# Interface mutations in a nanobody against 2-amino-4-hydroxy-6-hydroxymethyldihydropteridine pyrophosphokinase

The target is 2-amino-4-hydroxy-6-hydroxymethyldihydropteridine pyrophosphokinase from Desulfovibrionaceae.

Target sequence: MTEAFICLGSNLGNPEQNLTDALERIENEEGIRIKTLSSVYFTEPQNVKEQPWFANRVACLECDEHLSATELLKILLRIEIELGRDRSGAAVRFGPRMIDLDILFFGQDVVTSELLTLPHPRMTERAFVLVPLAEIASDMALPGKKILVREALNALSYRVDGQKIWQDE

Starting nanobody, numbered sequentially along the chain: EVQLLESGGGLVQPGGSLRLSCAASGRGFSSYNMAWFRQAPGKERELVSEIDIVGFTYYADSVKGRFTISRDNSKNTLYLQMNSLKPEDTAVYYCNAFKSYLGDYEEYWGQGTLVTVSS

Computed backbone of the complex, before any changes:
């Protein structure tokens, strides 16, 4: 079994339900089980013009040993399509996707390709990733880096009130 | 950073076929999900079809079985083969490229190509 961490995000329709729907689809996949879930957090958009707040969650998945990081990517991309894009044509520049599913890291894999970079290169820049990740894996060392999740989080300038996150840029 | 240019639109009779092309310029075509949207007069723009970076496809119910989306990453080109065209397919068709990761969203649109299916 390989542990993979993913970030789920949504800012369209009913975001919390979209996260739930995505998790149900992930749980139904052969060779994948959800091991641990963070709480849902709500984050002020950094490209703030007319965007709703994002709902975000981090999940730890247990993947069968034959399931590669690339295969997980394919599964997540399919689920994003199945849950759909907004069909109303409201796809202006703020990104109206029902669900975004991003792989943060996959076991100890260090990958650099056009399709996939692991660990995710932007994860240590984002409080909306590190806050929920630290909830479930504060003492974990980031693969290929000499830093713990809690140390990466402490390097950010952010504020949390309940489940709401603000990050200084 | 990505520029998209559609071509292949025109006037066609019901039951006819057209093939739309979208030429992409800029870097990283293979890393973008691609889609075709259309907008008929007086209506909102709607998703017609999507193809992701690993080749999975989506089709709106109104075009399933008649339209085929494809991409050629070596030519930085997206295609839409439209068969069995109907008057209700009349619209401006737009090429769309997008990428989303950890709260960042990049999206680019072409200028559109007009498809008219005469009734």
């Amino acid at each position: 079994m390989t542990e993979a961490f993913i970030c789920l995000g949504s800012n369209l329709g009913n975001p919390e339900q979209n996260l739930t729907d995505a998790l149900e689809r992930i749980e139904n996949e052969e060779g994948i089980r959800i091991k641990t879930l963070s709480s849902v957090y709500f984050t002020e958009p950094q490209n703030v013009k007319e965007q709703p707040w994002f709902a975000n969650r981090v999940a730890c998945l247990e993947c069968d040993e034959h399931l590669s990081a690339t295969e997980l990517l394919k599964i997540l991309l399919r689920i994003e399509i199945e849950l759909g894009r907004d069909r109303s044509g409201a796809a202006v520049r703020f990104g109206p996707r029902m669900i975004d599913l991003d792989i943060l890291f996959f076991g100890q894999d260090v990958v650099t390709s056009e399709l996939l970079t692991l660990p995710h290169p932007r994860m240590t820049e984002r409080a909306f990733v590190l806050v929920p990740l630290a909830e479930i894996a504060s003492d974990m060392a980031l693969p290929g880096k000499k830093i713990l999740v809690r140390e990466a989080l402490n390097a950010l300038s952010y504020r949390v009130d309940g489940q709401k996150i603000w990050q200084d840029e | 950073e990505v520029q998209l240019l559609e071509s292949g639109g025109g006037l066609v009779q019901p039951g006819g076929s057209l093939r739309l092309s979208c030429a992409a310029s800029g870097r990283g075509f293979s890393s973008y999900n691609m889609a075709w949207f259309r907008q008929a007069p007086g209506k909102e723009r709607e998703l017609v079809s999507e193809i992701d970076i690993v080749g999975f496809t989506y089709y709106a119910d109104s075009v399933k079985g008649r339209f085929t989306i494809s991409r050629d990453n070596s030519k930085n080109t997206l295609y839409l083969q439209m068969n069995s065209l109907k008057p209700e397919d009349t619209a401006v068709y737009y090429c769309n490229a997008f990428k989303s990761y950890l709260g960042d969203y990049e999206e680019y649109w072409g200028q559109g190509t007009l498809v008219t299916v005469s009734s």

All structures and outcomes here are computed predictions of the interface, untested by experiment.

## The CDR3 tip and the CDR2 face

The first candidate, p.Tyr101Ser in CDR3, ranks far better than the start and becomes the working design. The tyrosine lies against target His120 and Arg122, whereas the serine forms hydrogen bonds with target Asp102 and His120. Binder Asp104 also settles against target Arg122, although binder Ser30 loses its hydrogen bond to target Glu114. A short side chain probably places its hydroxyl among these polar groups more easily than a bulky ring can.

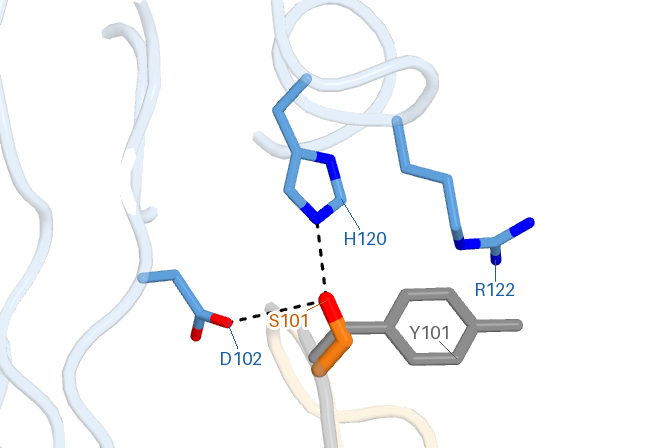
Binder p.Tyr101Ser, with the old side chain gray, the new one orange, and target Asp102, His120 and Arg122 blue. Each close-up shows one of several predicted models, with close polar atoms joined by dashes; only those that persist from model to model count as bonds in the text.

The combination p.Phe56Ile/p.Phe98Leu/p.Ser100Leu ranks far worse and is set aside. In the working design, CDR2 Phe56 covers target helix residues Lys74, Leu77 and Arg78. In CDR3, Phe98 rests on target Pro96 and Arg97, and Ser100 hydrogen-bonds to target Asp100. Leucine cannot make that bond, but the mutant has no reliably predicted placement, so the damage cannot be traced to particular contacts.

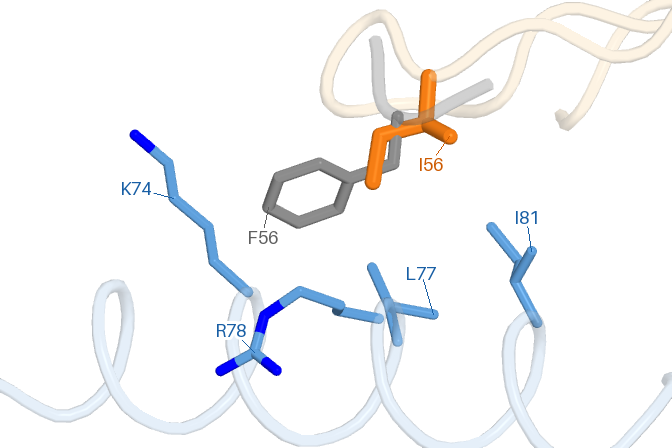
Binder p.Phe56Ile with target Lys74, Leu77, Arg78 and Ile81.

Made alone, p.Phe56Leu is predicted to be harmful and is not kept. Leucine still meets target Arg78 but no longer reaches Lys74 or Leu77, and binder Tyr105 loses contact with target Gly95. A branched aliphatic side chain may fit this helical surface less well than a flat ring.

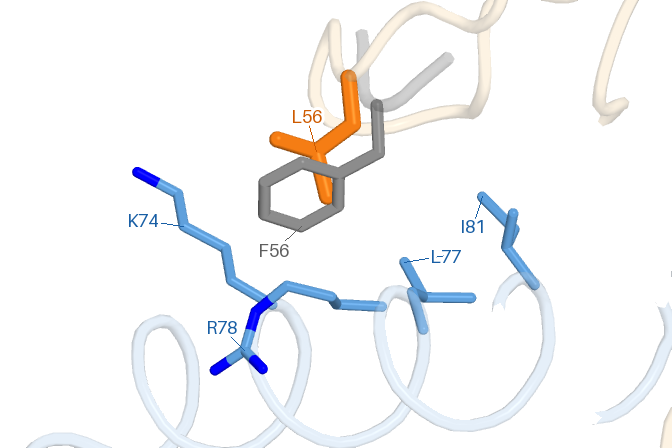
Binder p.Phe56Leu beside target Lys74, Leu77, Arg78 and Ile81.

## The target helix and the loop around Arg97

With p.Asp52Asn/p.Phe56Tyr/p.Tyr105Arg, the nanobody ranks better, and all three mutations enter the working design. In CDR2, Asp52 simply rests against target Ile81, while Asn52 hydrogen-bonds to the backbone of target Leu77; an amide can donate a hydrogen that a carboxylate lacks. Binder Tyr56 keeps contact with target Lys74 and Arg78. In CDR3, Tyr105 lies on target Gly95 and Pro96, but Arg105 instead forms a salt bridge with target Asp100, hydrogen-bonds to Asn11 and leans on Phe54. This comparison cannot divide the credit among them.

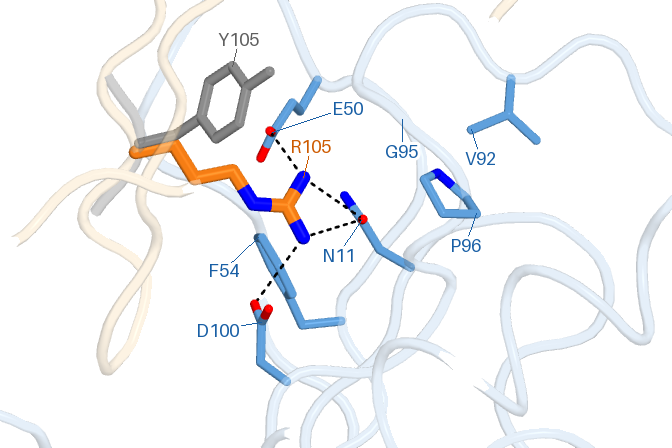
Binder p.Tyr105Arg with target Asn11, Phe54, Gly95, Pro96 and Asp100.

The mutation p.Arg105Phe is predicted to be harmless, though without benefit, so arginine stays. The contacts with target Asn11, Phe54 and Asp100 give way to a glancing touch on Gly95, and the nanobody shifts position. The arginine's interactions therefore seem dispensable, however attractive they look.

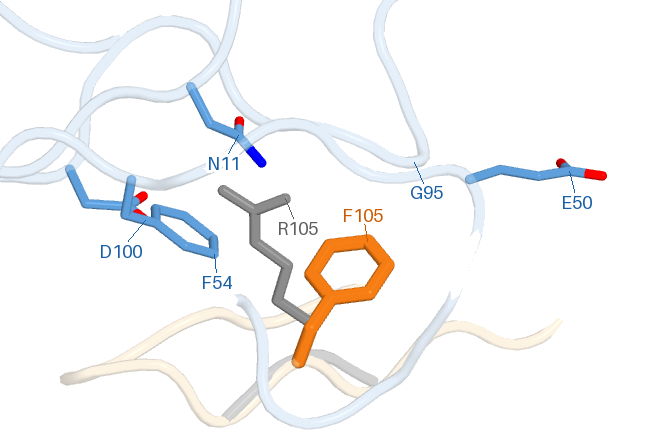
Binder p.Arg105Phe with target Asn11, Phe54, Gly95 and Asp100.

In CDR1, p.Asn33Ser leaves the ranking about the same and is not adopted. Either residue only brushes target Arg97, which suggests a peripheral position. The hydrogen bond from binder Ser101 to target Asp102 disappears at no evident cost.

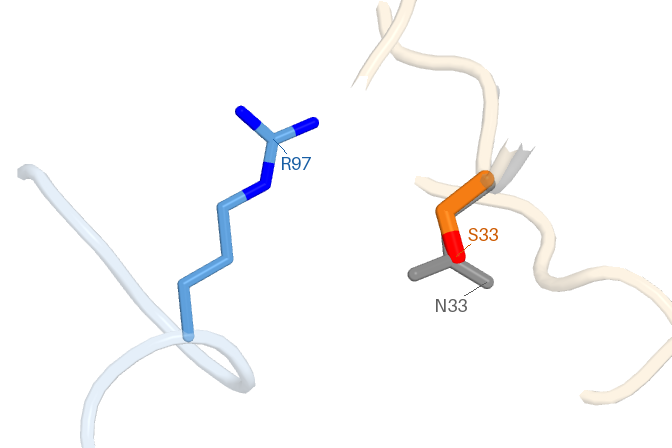
Binder p.Asn33Ser near target Arg97.

The reversion p.Tyr56Phe is expected neither to help nor to hurt, and tyrosine remains. Phenylalanine keeps target Arg78 but loses Lys74, so neither the hydroxyl nor the Lys74 contact appears important. Together with the result at binder position 105, this points to Asn52 as the likeliest source of the earlier gain, though only indirectly.

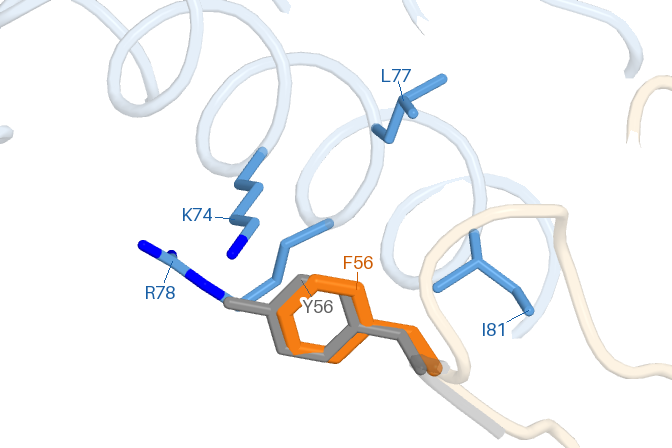
Binder p.Tyr56Phe beside target Lys74, Leu77, Arg78 and Ile81.

## The CDR3 pocket and neighbouring aromatic residues

Changing consecutive CDR3 residues with p.Leu102Phe/p.Gly103Leu/p.Asp104Ile is expected to hurt greatly, and the working design stands. Binder Leu102 occupies a largely hydrophobic pocket that includes target Cys7, Leu104, Met123, Phe128 and Val129, while its backbone hydrogen-bonds to target Asp102 and Arg126. Phenylalanine stays in the pocket but loses the Cys7 contact and the bond to Arg126. Binder Gly103 scarcely meets target Phe128, whereas leucine presses on both it and target Phe54.

Isoleucine at binder position 104 gives up the salt bridges to target Arg122 and Arg126. Binder Ser101 also loses its bond to target His120, and binder Arg105 leaves target Phe54. Crowding and lost charge pairing are both plausible causes.

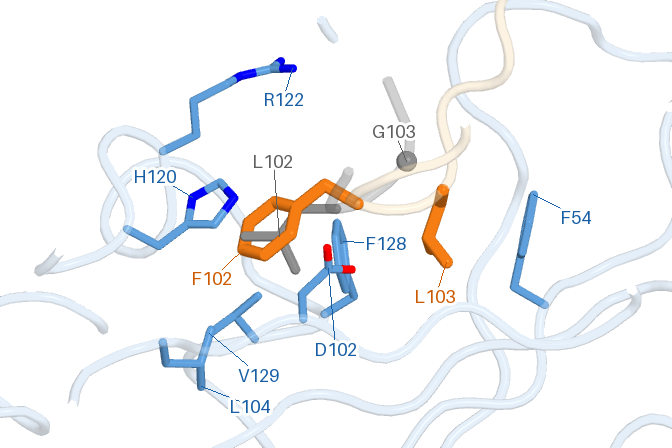
Binder p.Leu102Phe/p.Gly103Leu among target Phe54, Asp102, Leu104, Phe128 and Val129.

The candidate p.Tyr56Gly/p.Phe98Tyr/p.Asp104Thr ranks far worse and is dropped. Glycine abandons target Lys74 and Arg78 and just grazes Ile81, while threonine replaces the salt bridges to target Arg122 and Arg126 with faint contact. Binder Tyr98 preserves the packing against target Arg97, making the other two mutations the likelier causes. Binder Glu50 also comes away from target Ile81, and binder Asn52 and Ser101 lose their respective bonds to target Leu77 and Asp102.

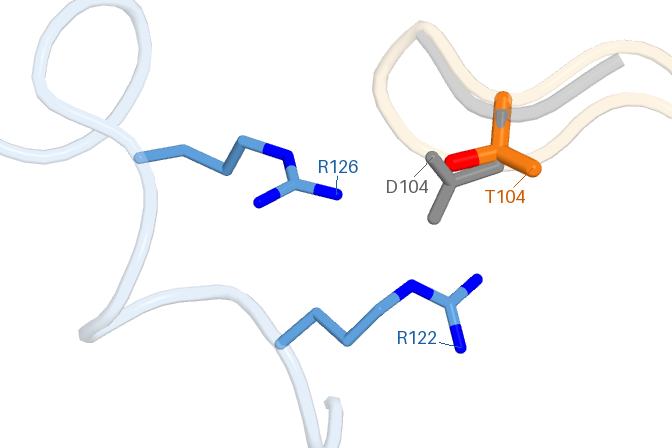
Binder p.Asp104Thr with target Arg122 and Arg126.

A worse ranking follows p.Tyr56Ile/p.Phe98His/p.Ser100Val, which is not carried forward. Isoleucine keeps target Arg78 but trades Lys74 for Ile81, and histidine lies on target Pro96 instead of Arg97. Valine sets a nonpolar group against target Asp100, where serine supplies a hydrogen bond. Binder Asn52 and Ser101 again lose those same bonds, and binder Tyr58 leaves target Ile81. Both candidates that remove the binder's Ser100 hydroxyl fare poorly, but both also alter positions 56 and 98.

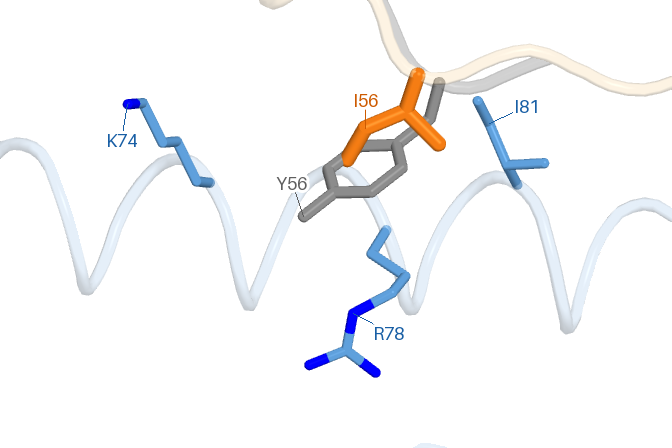
Binder p.Tyr56Ile beside target Lys74, Arg78 and Ile81.

Spanning all three CDRs, p.Ser30Thr/p.Tyr58Ser/p.Leu102Ile is predicted to be harmful and is left behind. Threonine lacks the hydrogen bond to target Glu114 that binder Ser30 makes in the current working design. Binder Ser58 keeps target Arg85 but loses Ile81. Binder Ile102 retains most of the pocket and adds target Arg122, yet loses target Leu104 and the backbone bond to Arg126. Several modest losses may be adding up.

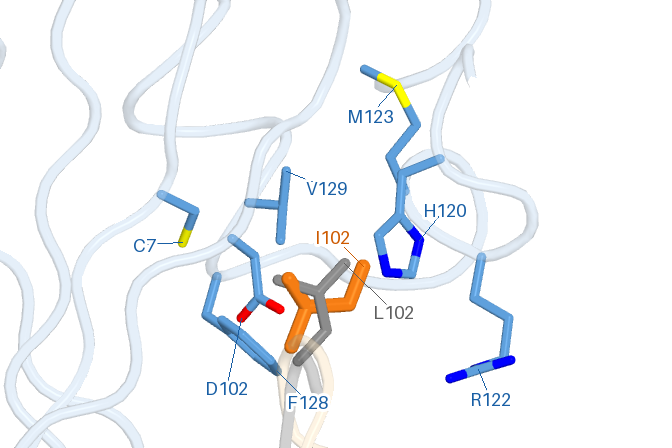
Binder p.Leu102Ile among target Cys7, Asp102, Met123, Phe128 and Val129.

## Polar contacts in CDR3 and CDR2

On its own, p.Ser101Phe ranks worse, so serine is retained. In the working design it hydrogen-bonds to target Asp102, His120 and Arg122, whereas phenylalanine only lies against His120, Pro121 and Arg122. As with the starting tyrosine, a large ring seems ill suited to this polar site.

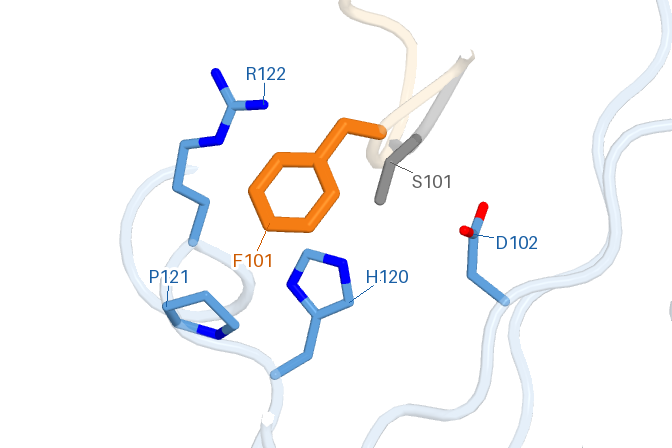
Binder p.Ser101Phe with target Asp102, His120, Pro121 and Arg122.

The set p.Tyr56Gln/p.Phe98Glu/p.Asp104Gln is predicted to be harmless but does not displace the working design. Binder Gln56 still rests on target Arg78 and hydrogen-bonds to the backbone there and at Lys74. Binder Glu98 replaces packing on target Arg97 with a salt bridge, though close to the like charge of target Asp100. Binder Gln104 loses the salt bridges but holds target Arg122 through packing and a hydrogen bond.

Elsewhere, binder Glu50 leaves target Ile81, and binder Asn52 and Leu102 lose their respective bonds to target Leu77 and Arg126. The new polar contacts may offset these losses.

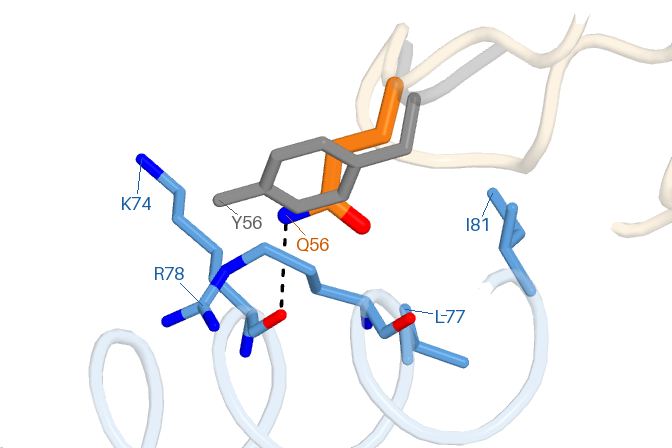
Binder p.Tyr56Gln beside target Lys74, Leu77, Arg78 and Ile81.

With p.Tyr58Leu/p.Ser101Asp/p.Arg105Tyr, the ranking hardly moves and the working design is unchanged. Leucine loses target Arg85 but, unlike serine at that position, keeps Ile81. Aspartate hydrogen-bonds to target His120 and forms a salt bridge with Arg122, perhaps balancing repulsion from target Asp102. Tyrosine exchanges the arginine's contacts for packing on target Arg97, consistent with a tolerant binder position 105.

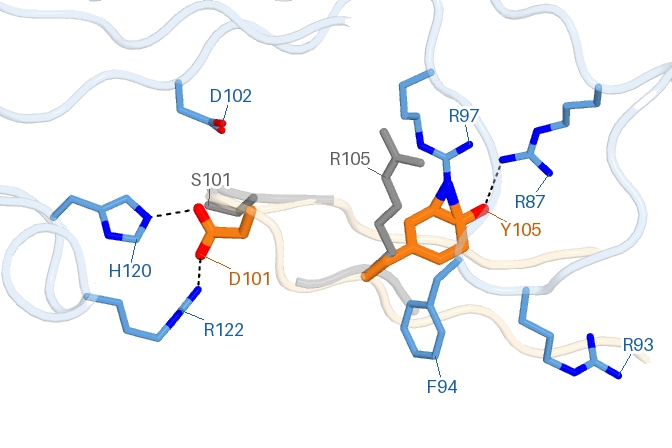
Binder p.Ser101Asp/p.Arg105Tyr with target Phe94, Arg97, Asp102, His120 and Arg122.

In CDR2, p.Asn52Thr is expected to hurt, and asparagine stays. Threonine lies against target Leu77 and Ile81 without the backbone hydrogen bond, and binder Ser101 loses its bond to target Asp102. New contacts do not make up the difference: binder Val54 meets target Leu73, binder Tyr56 meets target Ile81, and binder Glu107 forms a salt bridge with target Arg97. The missing Leu77 bond may matter when nothing replaces it, since the Gln56 candidate tolerates its loss while bonding to the same helix backbone.

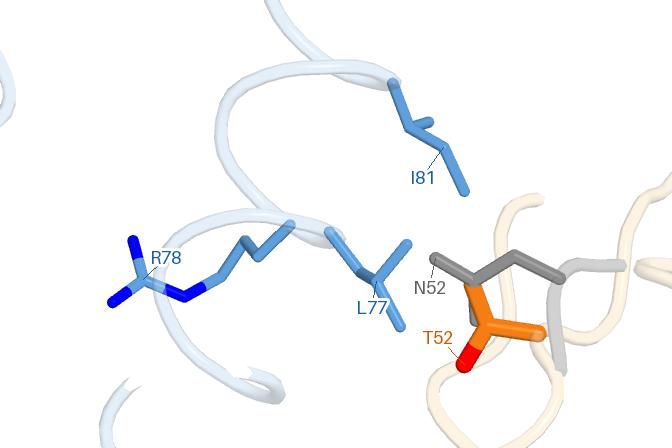
Binder p.Asn52Thr beside target Leu77, Arg78 and Ile81.

## The whole interface

The best design overall carries p.Asp52Asn/p.Phe56Tyr/p.Tyr101Ser/p.Tyr105Arg. It ranks far better than the start, and its interface is predicted with confidence.

Final sequence: EVQLLESGGGLVQPGGSLRLSCAASGRGFSSYNMAWFRQAPGKERELVSEINIVGYTYYADSVKGRFTISRDNSKNTLYLQMNSLKPEDTAVYYCNAFKSSLGDREEYWGQGTLVTVSS

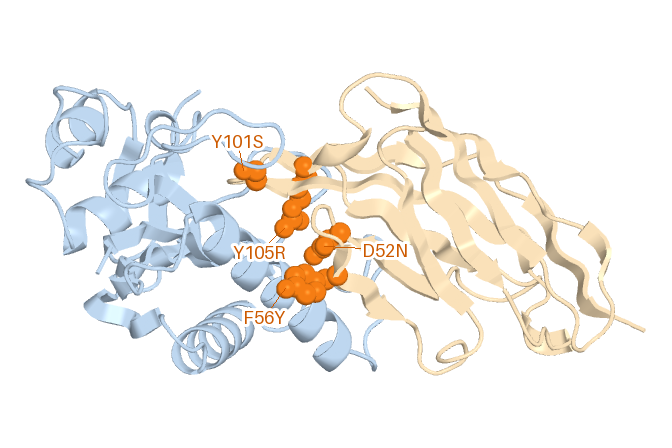
The final complex, with the target pale blue, the binder pale orange and side chains that differ from the start as orange spheres.

The predictions favor a CDR3 that fills the target's hydrophobic pocket and satisfies its polar rim. The clearest preference is for a small polar residue at binder position 101, facing target His120 and Arg122. Evidence from combined mutations also supports serine at binder position 100, leucine at 102, glycine at 103, and an acid or hydrogen-bonding amide at 104.

Along the target helix, the predictions favor asparagine at binder position 52, an aromatic ring at 56 (or possibly glutamine), and, less certainly, a side chain at 58 large enough to reach target Ile81. Binder positions 33 and 105 accept the substitutions tried, and 98 accepts glutamate in combination. The changes to avoid are rings at 101, threonine at 52 and leucine at 56, along with combinations that crowd the CDR3 tip or strip the polar contacts from 100 and 104.